Scientist: The target is a DUF2808 domain-containing protein from Synechococcus elongatus, and the binder is a 68-residue minibinder.

Target sequence: MALFSRLAPLAGVLCFGWPSLAIAQTAPQCVPLKAVGSEGSIVSKRVSPNTVFFVRDNWNTDFFVPPDSRYSQFLVSLTSKTVGSGTRDSAGQELYTIRAYLKYDESNTDKLFDQSIELPQGIPFDIQLFSRPYESPYQVNVVVGGERAIGSDYSLTVFGCN

Starting binder: MSEEERELARRLAEKGLEELKRALKEGNPAAIVYLPLPGRVLAFAADTRDPETAEAAIRAVEEKLREL

Computed backbone of the complex, before any changes:
């Protein structure tokens, strides 16, 4: 019964330290998205040959966007891990074809990135994608391929950000 | 990173930002700005046909430039 009287002395110490706590922007603004057909968010692939006959290339990767997540931005992080020899005479020259799409519904997709670029080994190439206002995509699609990148190993992660 | 390299990166980013603003005025779809940063390369991609989205991308580039 006397325990109530001892709690009151500490309640008055809540002084003006609140600006520092608001700067707790250490909380992550970006959350990794799960890859379709994988148990995780980190995709490691080797660029396959282009599609021939009944063998599909592996250049497409889809990432789930949770419903009602309301991310305003997406971050695609792509790192070339090894220099593939590719087809002949591509040594020392990794020309990745990279595309990024935001899928809003079955017939409503935005292509925001479409470039063929050299990726230095081990240096992340990050693409910040800005989504439509007031609409949430249900998937992010990333294409990593190109004839001059065949045999290259890469890692890929996509984040939803606010 | 040397002072010379940092200044070059800043000039390239400022030129890219100017081009992003021009694409917004012209209504060109999707614009890209490349920032060579320590330890990574960052690109920004937005549909410039939507002014609100393009302005958000411009602000993001400007904020990143101030960190250089």
């Amino acid at each position: 019964m006397a325990l109530f009287s001892r709690l009151a002395p500490l309640a008055g110490v809540l002084c003006f330290g609140w600006p520092s706590l608001a700067i707790a922007q250490t909380a992550p603004q970006c959350v990794p998205l799960k890859a379709v057909g994988s148990e995780g968010s980190i995709v490691s692939k080797r660029v396959s040959p282009n599609t021939v006959f009944f063998v599909r290339d592996n250049w497409n990767t889809d990432f789930f966007v949770p419903p009602d997540s309301r991310y305003s931005q997406f971050l695609v992080s792509l790192t070339s891990k090894t220099v593939g020899s590719g087809t002949r005479d591509s040594a020392g020259q990794e020309l990745y074809t990279i595309r990024a799409y935001l899928k809003y519904d079955e017939s409503n997709t935005d292509k925001l990135f479409d470039q063929s670029i050299e990726l230095p080994q081990g240096i992340p190439f990050d693409i910040q994608l800005f989504s439509r206002p007031y609409e949430s995509p249900y998937q992010v699609n990333v294409v990593v391929g190109g004839e001059r990148a065949i045999g290259s190993d890469y890692s890929l992660t996509v984040f939803g950000c606010n | 990173m040397s002072e010379e390299e940092r200044e070059l990166a800043r000039r390239l980013a400022e030129k890219g930002l100017e081009e992003l603003k021009r694409a917004l005025k012209e209504g060109n779809p999707a614009a890209i700005v490349y920032l060579p940063l320590p330890g990574r390369v960052l690109a920004f991609a937005a549909d410039t046909r939507d002014p609100e989205t393009a302005e958000a991308a411009i602000r993001a580039v400007e904020e990143k430039l101030r960190e250089l």

Where do they meet?

Colleague: The binder's second strand pairs with the target's backbone at P124, D126, Q128 and F130. Its first strand lies against target F113 and F125, and its second helix covers F130. All structures and binding effects here are computed, with nothing measured.

Scientist: What does the swap A57->I do in the binder's second helix?

Colleague: A57 rests on target F130. The variant comes out behind the start in the prediction and has no reliable placement. Isoleucine may be too bulky to fit against that ring.

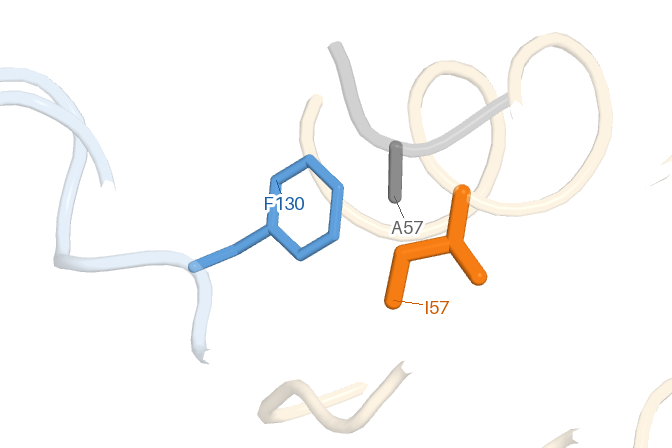
Binder A57->I near target F130, with the old side chain gray, the new one orange and target residues blue. Here and below, any dashes link polar atoms that lie close in one sampled model; a bond that most other predictions lack is treated as absent in the text.

Scientist: And T53->D, a turn earlier?

Colleague: T53 also touches target F130. The swap is predicted to diminish binding sharply, leaving the binder's position uncertain. Burying a carboxylate beside an aromatic ring is probably costly.

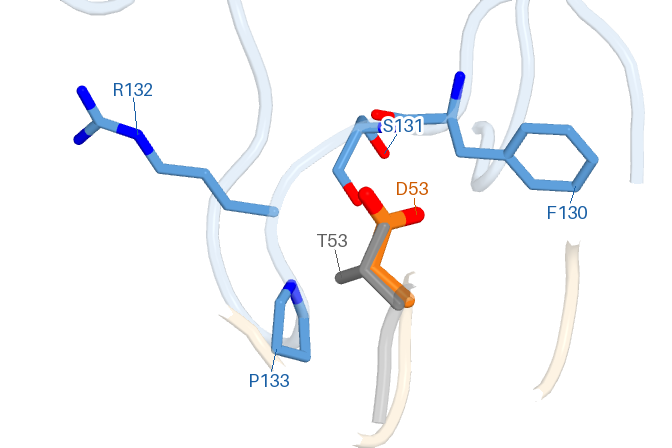
Binder T53->D, overlaid on the earlier pose, with target F130 through P133.

Scientist: What about L42->N in the second strand?

Colleague: L42 lies against target D126. This variant falls far behind in the prediction, and no dependable complex emerges. Asparagine is more polar and less suited to a strand, so it may weaken both packing and pairing.

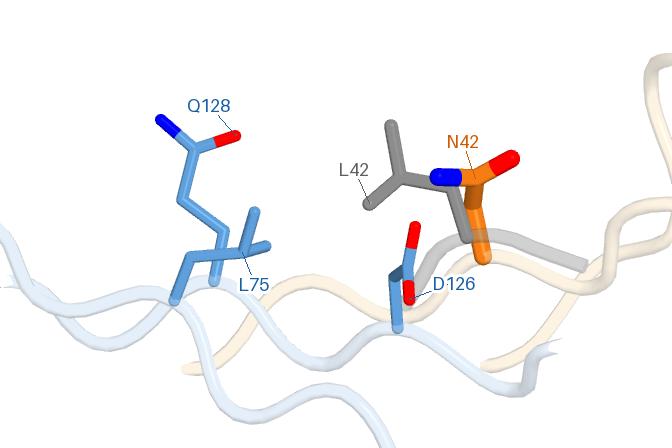
Binder L42->N with target L75, D126 and Q128.

Scientist: Next door, how does V41->A fare?

Colleague: V41 makes backbone hydrogen bonds to target P124 and D126 and packs against F125. Alanine is predicted to diminish binding. Those contacts survive, but the binder shifts: its I32 leaves target F113 and Q115, while its A31 and V33 meet target F113 and F125, respectively. Valine's bulk may help seat the strands.

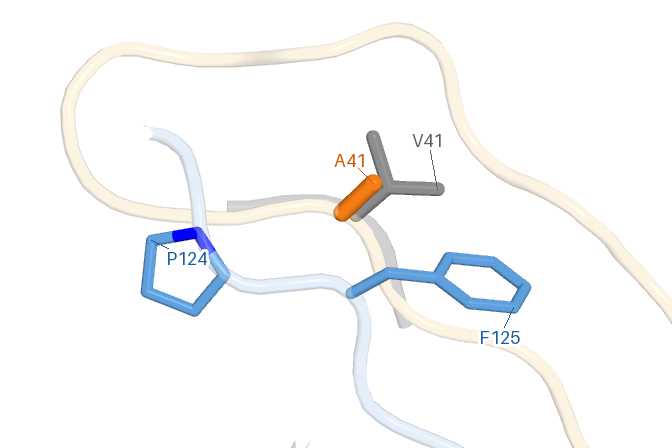
Binder V41->A beside target P124 and F125.

Scientist: Suppose Y34->N, A45->I and D50->P come together?

Colleague: Y34 touches target F113 and F125, A45 touches target L112 and pairs with Q128 and F130, and D50, in a loop, meets target P133. The prediction puts this variant far behind, without a trustworthy placement. Lost aromatic packing, crowding or a stiffened loop could each contribute.

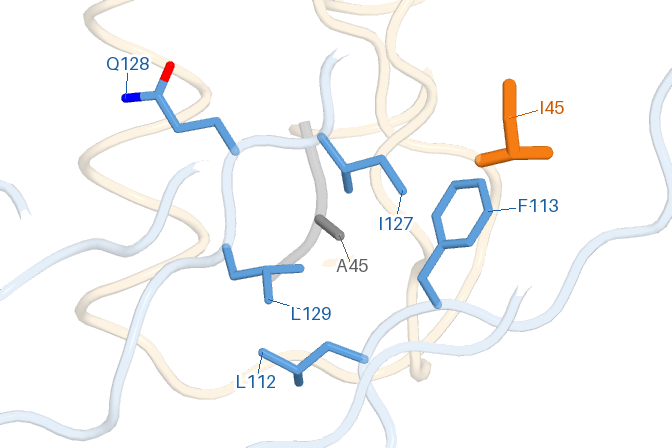
Binder A45->I, overlaid on the earlier pose, near target L112, F113 and Q128.

Scientist: What happens with A46->V in the second strand?

Colleague: A46 sits against target F130. Valine comes out far ahead in the prediction, making this the running best. The binder adopts a different pose, with its first helix touching the target and V46 making no lasting contact. Valine may favor the strand or disfavor the old arrangement, but its own contacts don't explain the gain.

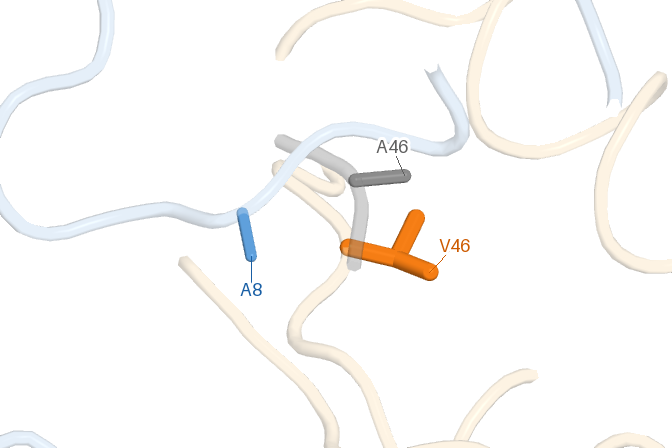
Binder A46->V near target A8, with the old binder overlaid on the new pose.

Scientist: Keeping V46, what do E5->S, T53->A and A56->E do?

Colleague: E5, in the first helix, touches target I123, while T53 and A56 now lack steady contacts. Together the swaps are predicted to boost binding greatly, and all three join the running best. The pose shifts, S5 hydrogen-bonds to the backbone of target Q121, and binder Y34 gains a hydrogen bond to target Q115. These bonds plausibly help, though no single swap can take the credit. A53 and E56 remain unengaged.

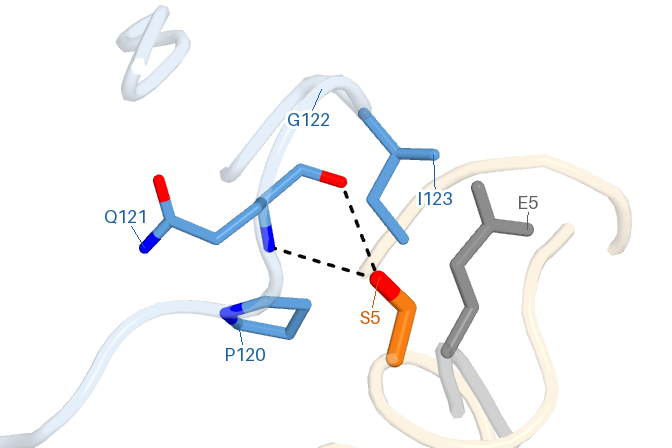
Binder E5->S with target P120 through I123.

Scientist: From there, how about R11->G, K15->E and E56->D?

Colleague: In the first helix, R11 forms a salt bridge with target E118 and K15 grazes target Q115; E56 has no regular partner. The variant lands far behind in the prediction. It docks differently, with G11 and E15 disengaged and D56 on target F130. Losing the bridge and putting flexible glycine in a helix are both possible causes.

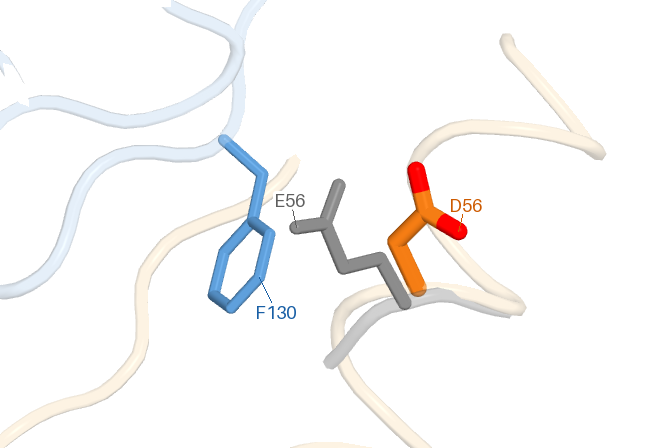
Binder E56->D near target F130, with the old binder overlaid on the new pose.

Scientist: And L8->E with K21->R and E56->A?

Colleague: Only L8, in the first helix, has steady contacts, against target E118 and P120. Predicted binding is greatly diminished. In a different pose, A56 meets target F130, while E8 and R21 hold nothing consistently. Glutamate near the target's acidic E118 is a suspect, but this variant can't isolate it.

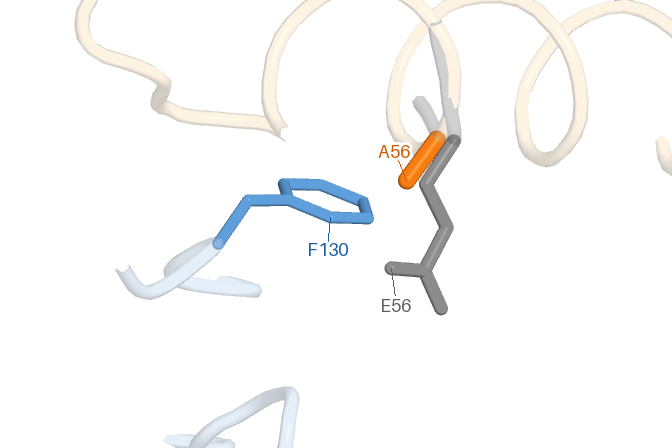
Binder E56->A near target F130, with the old binder overlaid on the new pose.

Scientist: What of L12->I, G39->D and E56->A?

Colleague: L12, in the first helix, packs against target I117 and P120, the loop residue G39 brushes target I123 and P124, and E56 is unengaged. The prediction is about level, so the running best stays. All three positions keep their contact patterns, although a shift costs binder Y34 its hydrogen bond to target Q115. Isoleucine seems to supply similar hydrophobic packing.

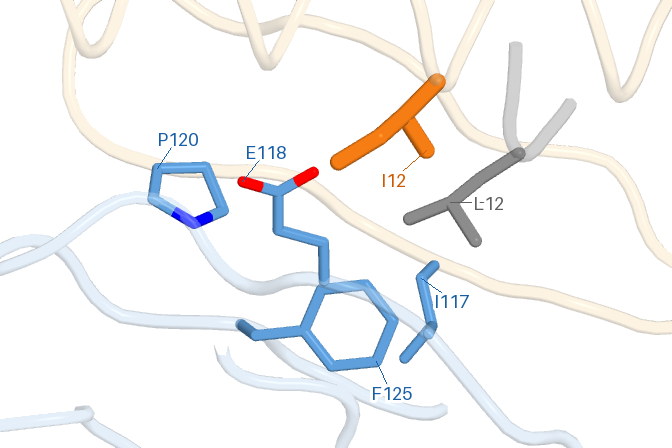
Binder L12->I with target I117, E118, P120 and F125.

Scientist: How does A31->V do in the first strand?

Colleague: A31 has no lasting contact with the target. The variant comes out behind in the prediction. V31 gains no partner, and binder L12 loses target P120. The effect looks indirect, perhaps through altered packing inside the binder.

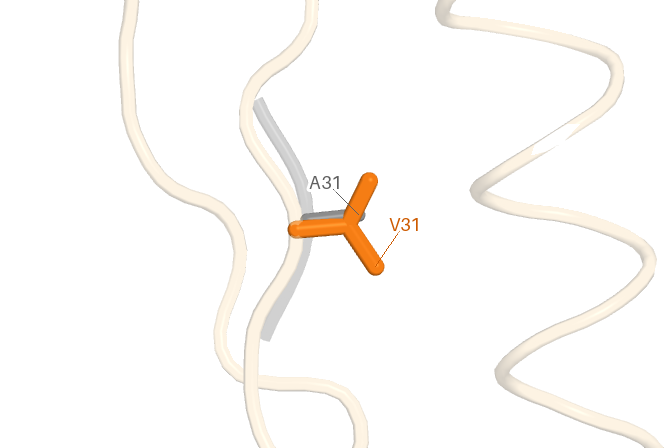
Binder A31->V, with no target residue near enough to draw.

Scientist: What does L8->E do alone?

Colleague: It replaces the leucine lying on target E118 and P120, and is predicted to diminish binding severely. E8 makes no steady contact, and binder S5, R11 and L12 lose target Q121, E118 and I117, respectively. The shifted binder brings its I32 to target Q115 and its F44 to target Q128 and F130, without compensating. Lost packing and charge repulsion probably dislodge the helix.

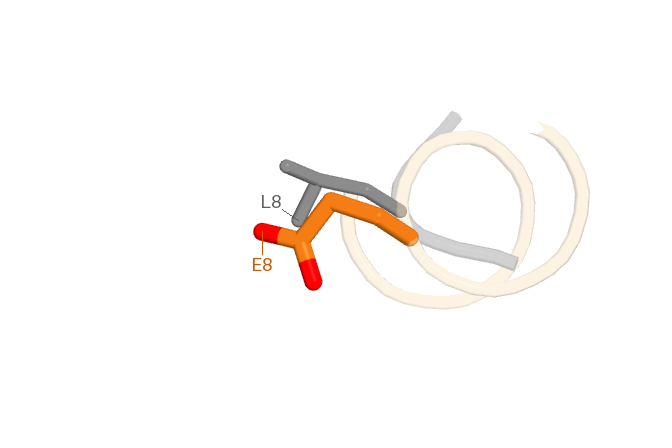
Binder L8->E, with the old binder overlaid on the new pose and no target residue close enough to show.

Scientist: Back on the second strand, what about A43->T?

Colleague: A43 nestles among target F113, F125 and I127, with backbone bonds to D126 and Q128. Threonine comes out far behind in the prediction. The pose shifts but the partners are unchanged, so contacts alone don't explain it. A branched side chain with a hydroxyl may fit poorly in that hydrophobic space.

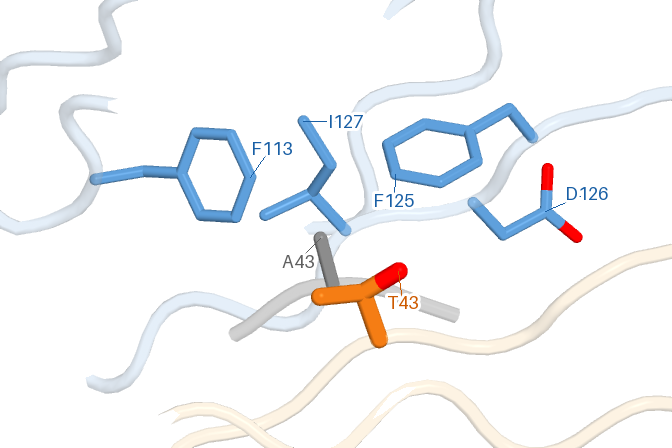
Binder A43->T with target F113, F125, D126 and I127.

Scientist: And V41->Y?

Colleague: V41 still pairs with target P124 and D126 and touches F125. Here the prediction is for much diminished binding. Tyrosine keeps those contacts and adds target P120 and I123, but the binder moves, its S5 losing target Q121 and its L12 losing target P120. The ring may crowd the helix out. Since alanine also trails, valine's intermediate size appears to suit this spot.

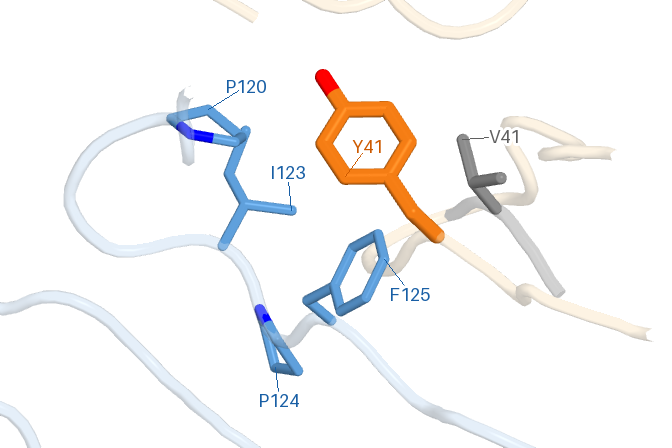
Binder V41->Y with target P120, I123, P124 and F125.

Scientist: What follows from R40->M on the same strand?

Colleague: R40 leans on target P124 and forms a salt bridge with D126. Predicted binding is essentially unchanged, and the running best keeps arginine. In a shifted pose, methionine packs against both residues, suggesting that a long side chain can serve here without the charge.

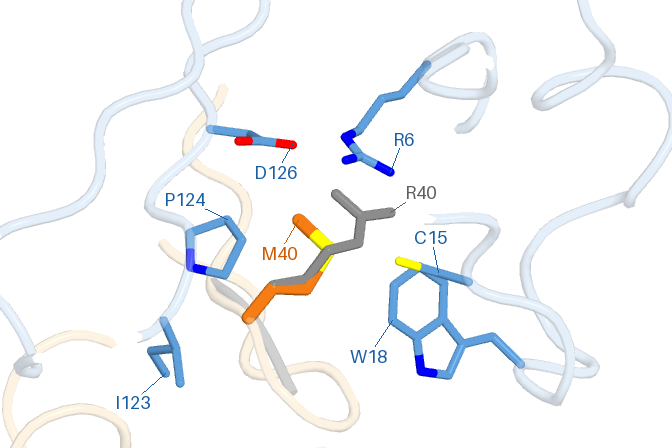
Binder R40->M near target W18, P124 and D126, with the old binder overlaid on the new pose.

Scientist: How about Y34->N, E52->N and A57->M together?

Colleague: Y34 hydrogen-bonds to target Q115 and packs against F125, while the two helix residues have no steady contact. The prediction places the variant far behind. The binder shifts, N34 only skims those partners, and N52 and M57 remain unengaged. Asparagine is probably too short to replace tyrosine, though the other swaps may contribute.

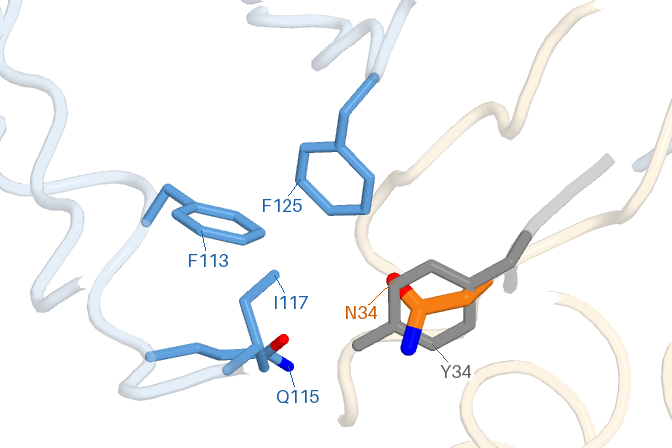
Binder Y34->N with target F113, Q115, I117 and F125.

Scientist: And A57->M by itself?

Colleague: A57 has no regular target partner in the running best. Methionine comes out behind in the prediction, though by less than the triple swap. The pose shifts, bringing M57 to target L21 and binder A45 to target F16. As with isoleucine earlier, extra bulk here may disturb how the binder sits.

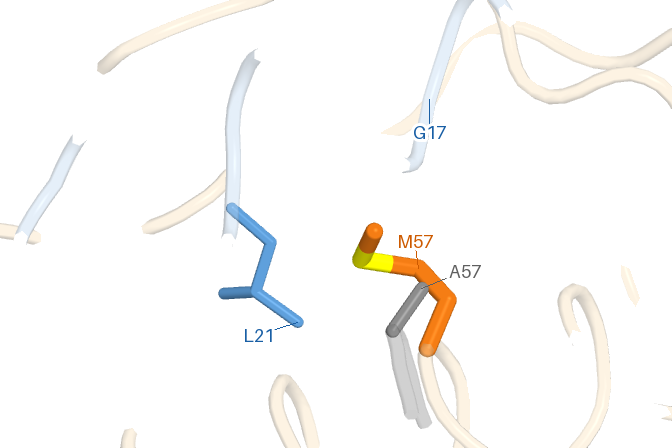
Binder A57->M with target G17 and L21.

Scientist: In the first helix, what does A9->Y do?

Colleague: A9 just reaches target P120. The swap is predicted to diminish binding substantially. Tyrosine packs against target P120 and I123, and binder Y34 gains target F113. However, the shift breaks the hydrogen bonds from binder S5 and Y34 and takes binder L12 off P120. The ring likely wedges the helix out of position.

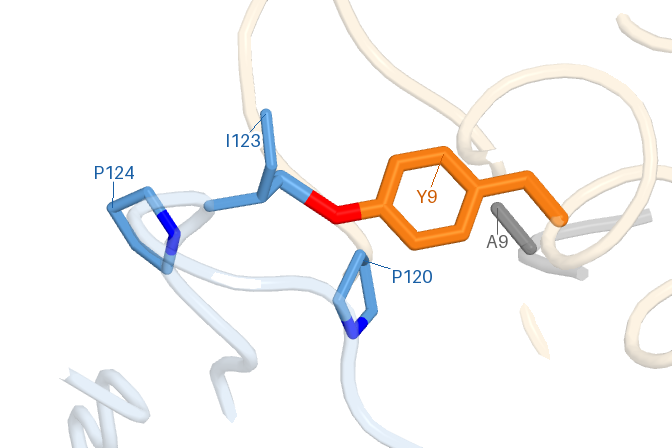
Binder A9->Y with target P120, I123 and P124.

Scientist: What about G39->F, A43->W and E56->I?

Colleague: G39 lightly touches target I123 and P124, A43 sits on the paired strand against target F113, F125 and I127, and E56 has no steady partner. This variant is far behind in the prediction, with no convincing docked arrangement. Given the threonine result, tryptophan probably overfills position 43, but its effect isn't isolated.

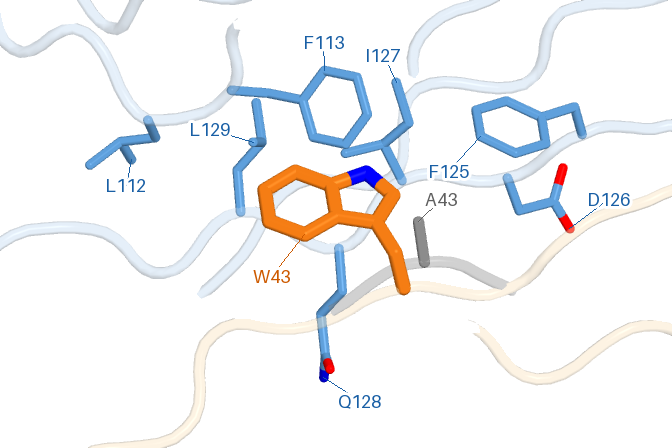
Binder A43->W, overlaid on the earlier pose, near target F113, F125 and I127.

Scientist: Which design is best overall?

Colleague: The one carrying E5->S, A46->V, T53->A and A56->E. It comes out far ahead of the start in the prediction, with a confidently modelled interface.

Final binder: MSEESRELARRLAEKGLEELKRALKEGNPAAIVYLPLPGRVLAFAVDTRDPEAAEEAIRAVEEKLREL

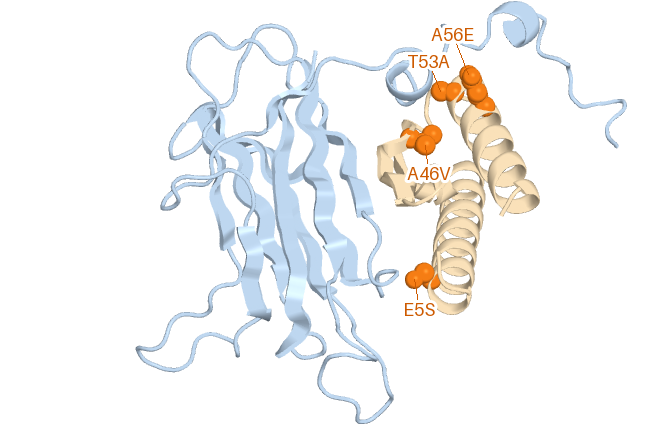
The final complex, with the target pale blue, the binder pale orange and side chains changed from the start as orange spheres.

Scientist: So what does this target want from a binder?

Colleague: The predictions favor a strand that pairs with target P124, D126 and Q128, carrying a medium-sized valine at binder position 41, a hydrophobic leucine at 42 and a small alanine at 43. Position 40 accepts arginine or methionine, and valine is favored at 46 despite lacking a steady contact. Alongside, binder I32 covers target F113, and the aromatic Y34 reaches target F125 and Q115.

They also favor a helix seated along target I117 to Q121, with hydrophobic residues at binder positions 8 and 12. The best design adds a hydrogen bond from S5 and a salt bridge from R11, though neither position is swapped alone.

They disfavor glutamate at binder position 8 and added bulk at 9, 31, 41, 43 or 57. A larger side chain can gain contacts of its own and still lower predicted binding, apparently by displacing those already there.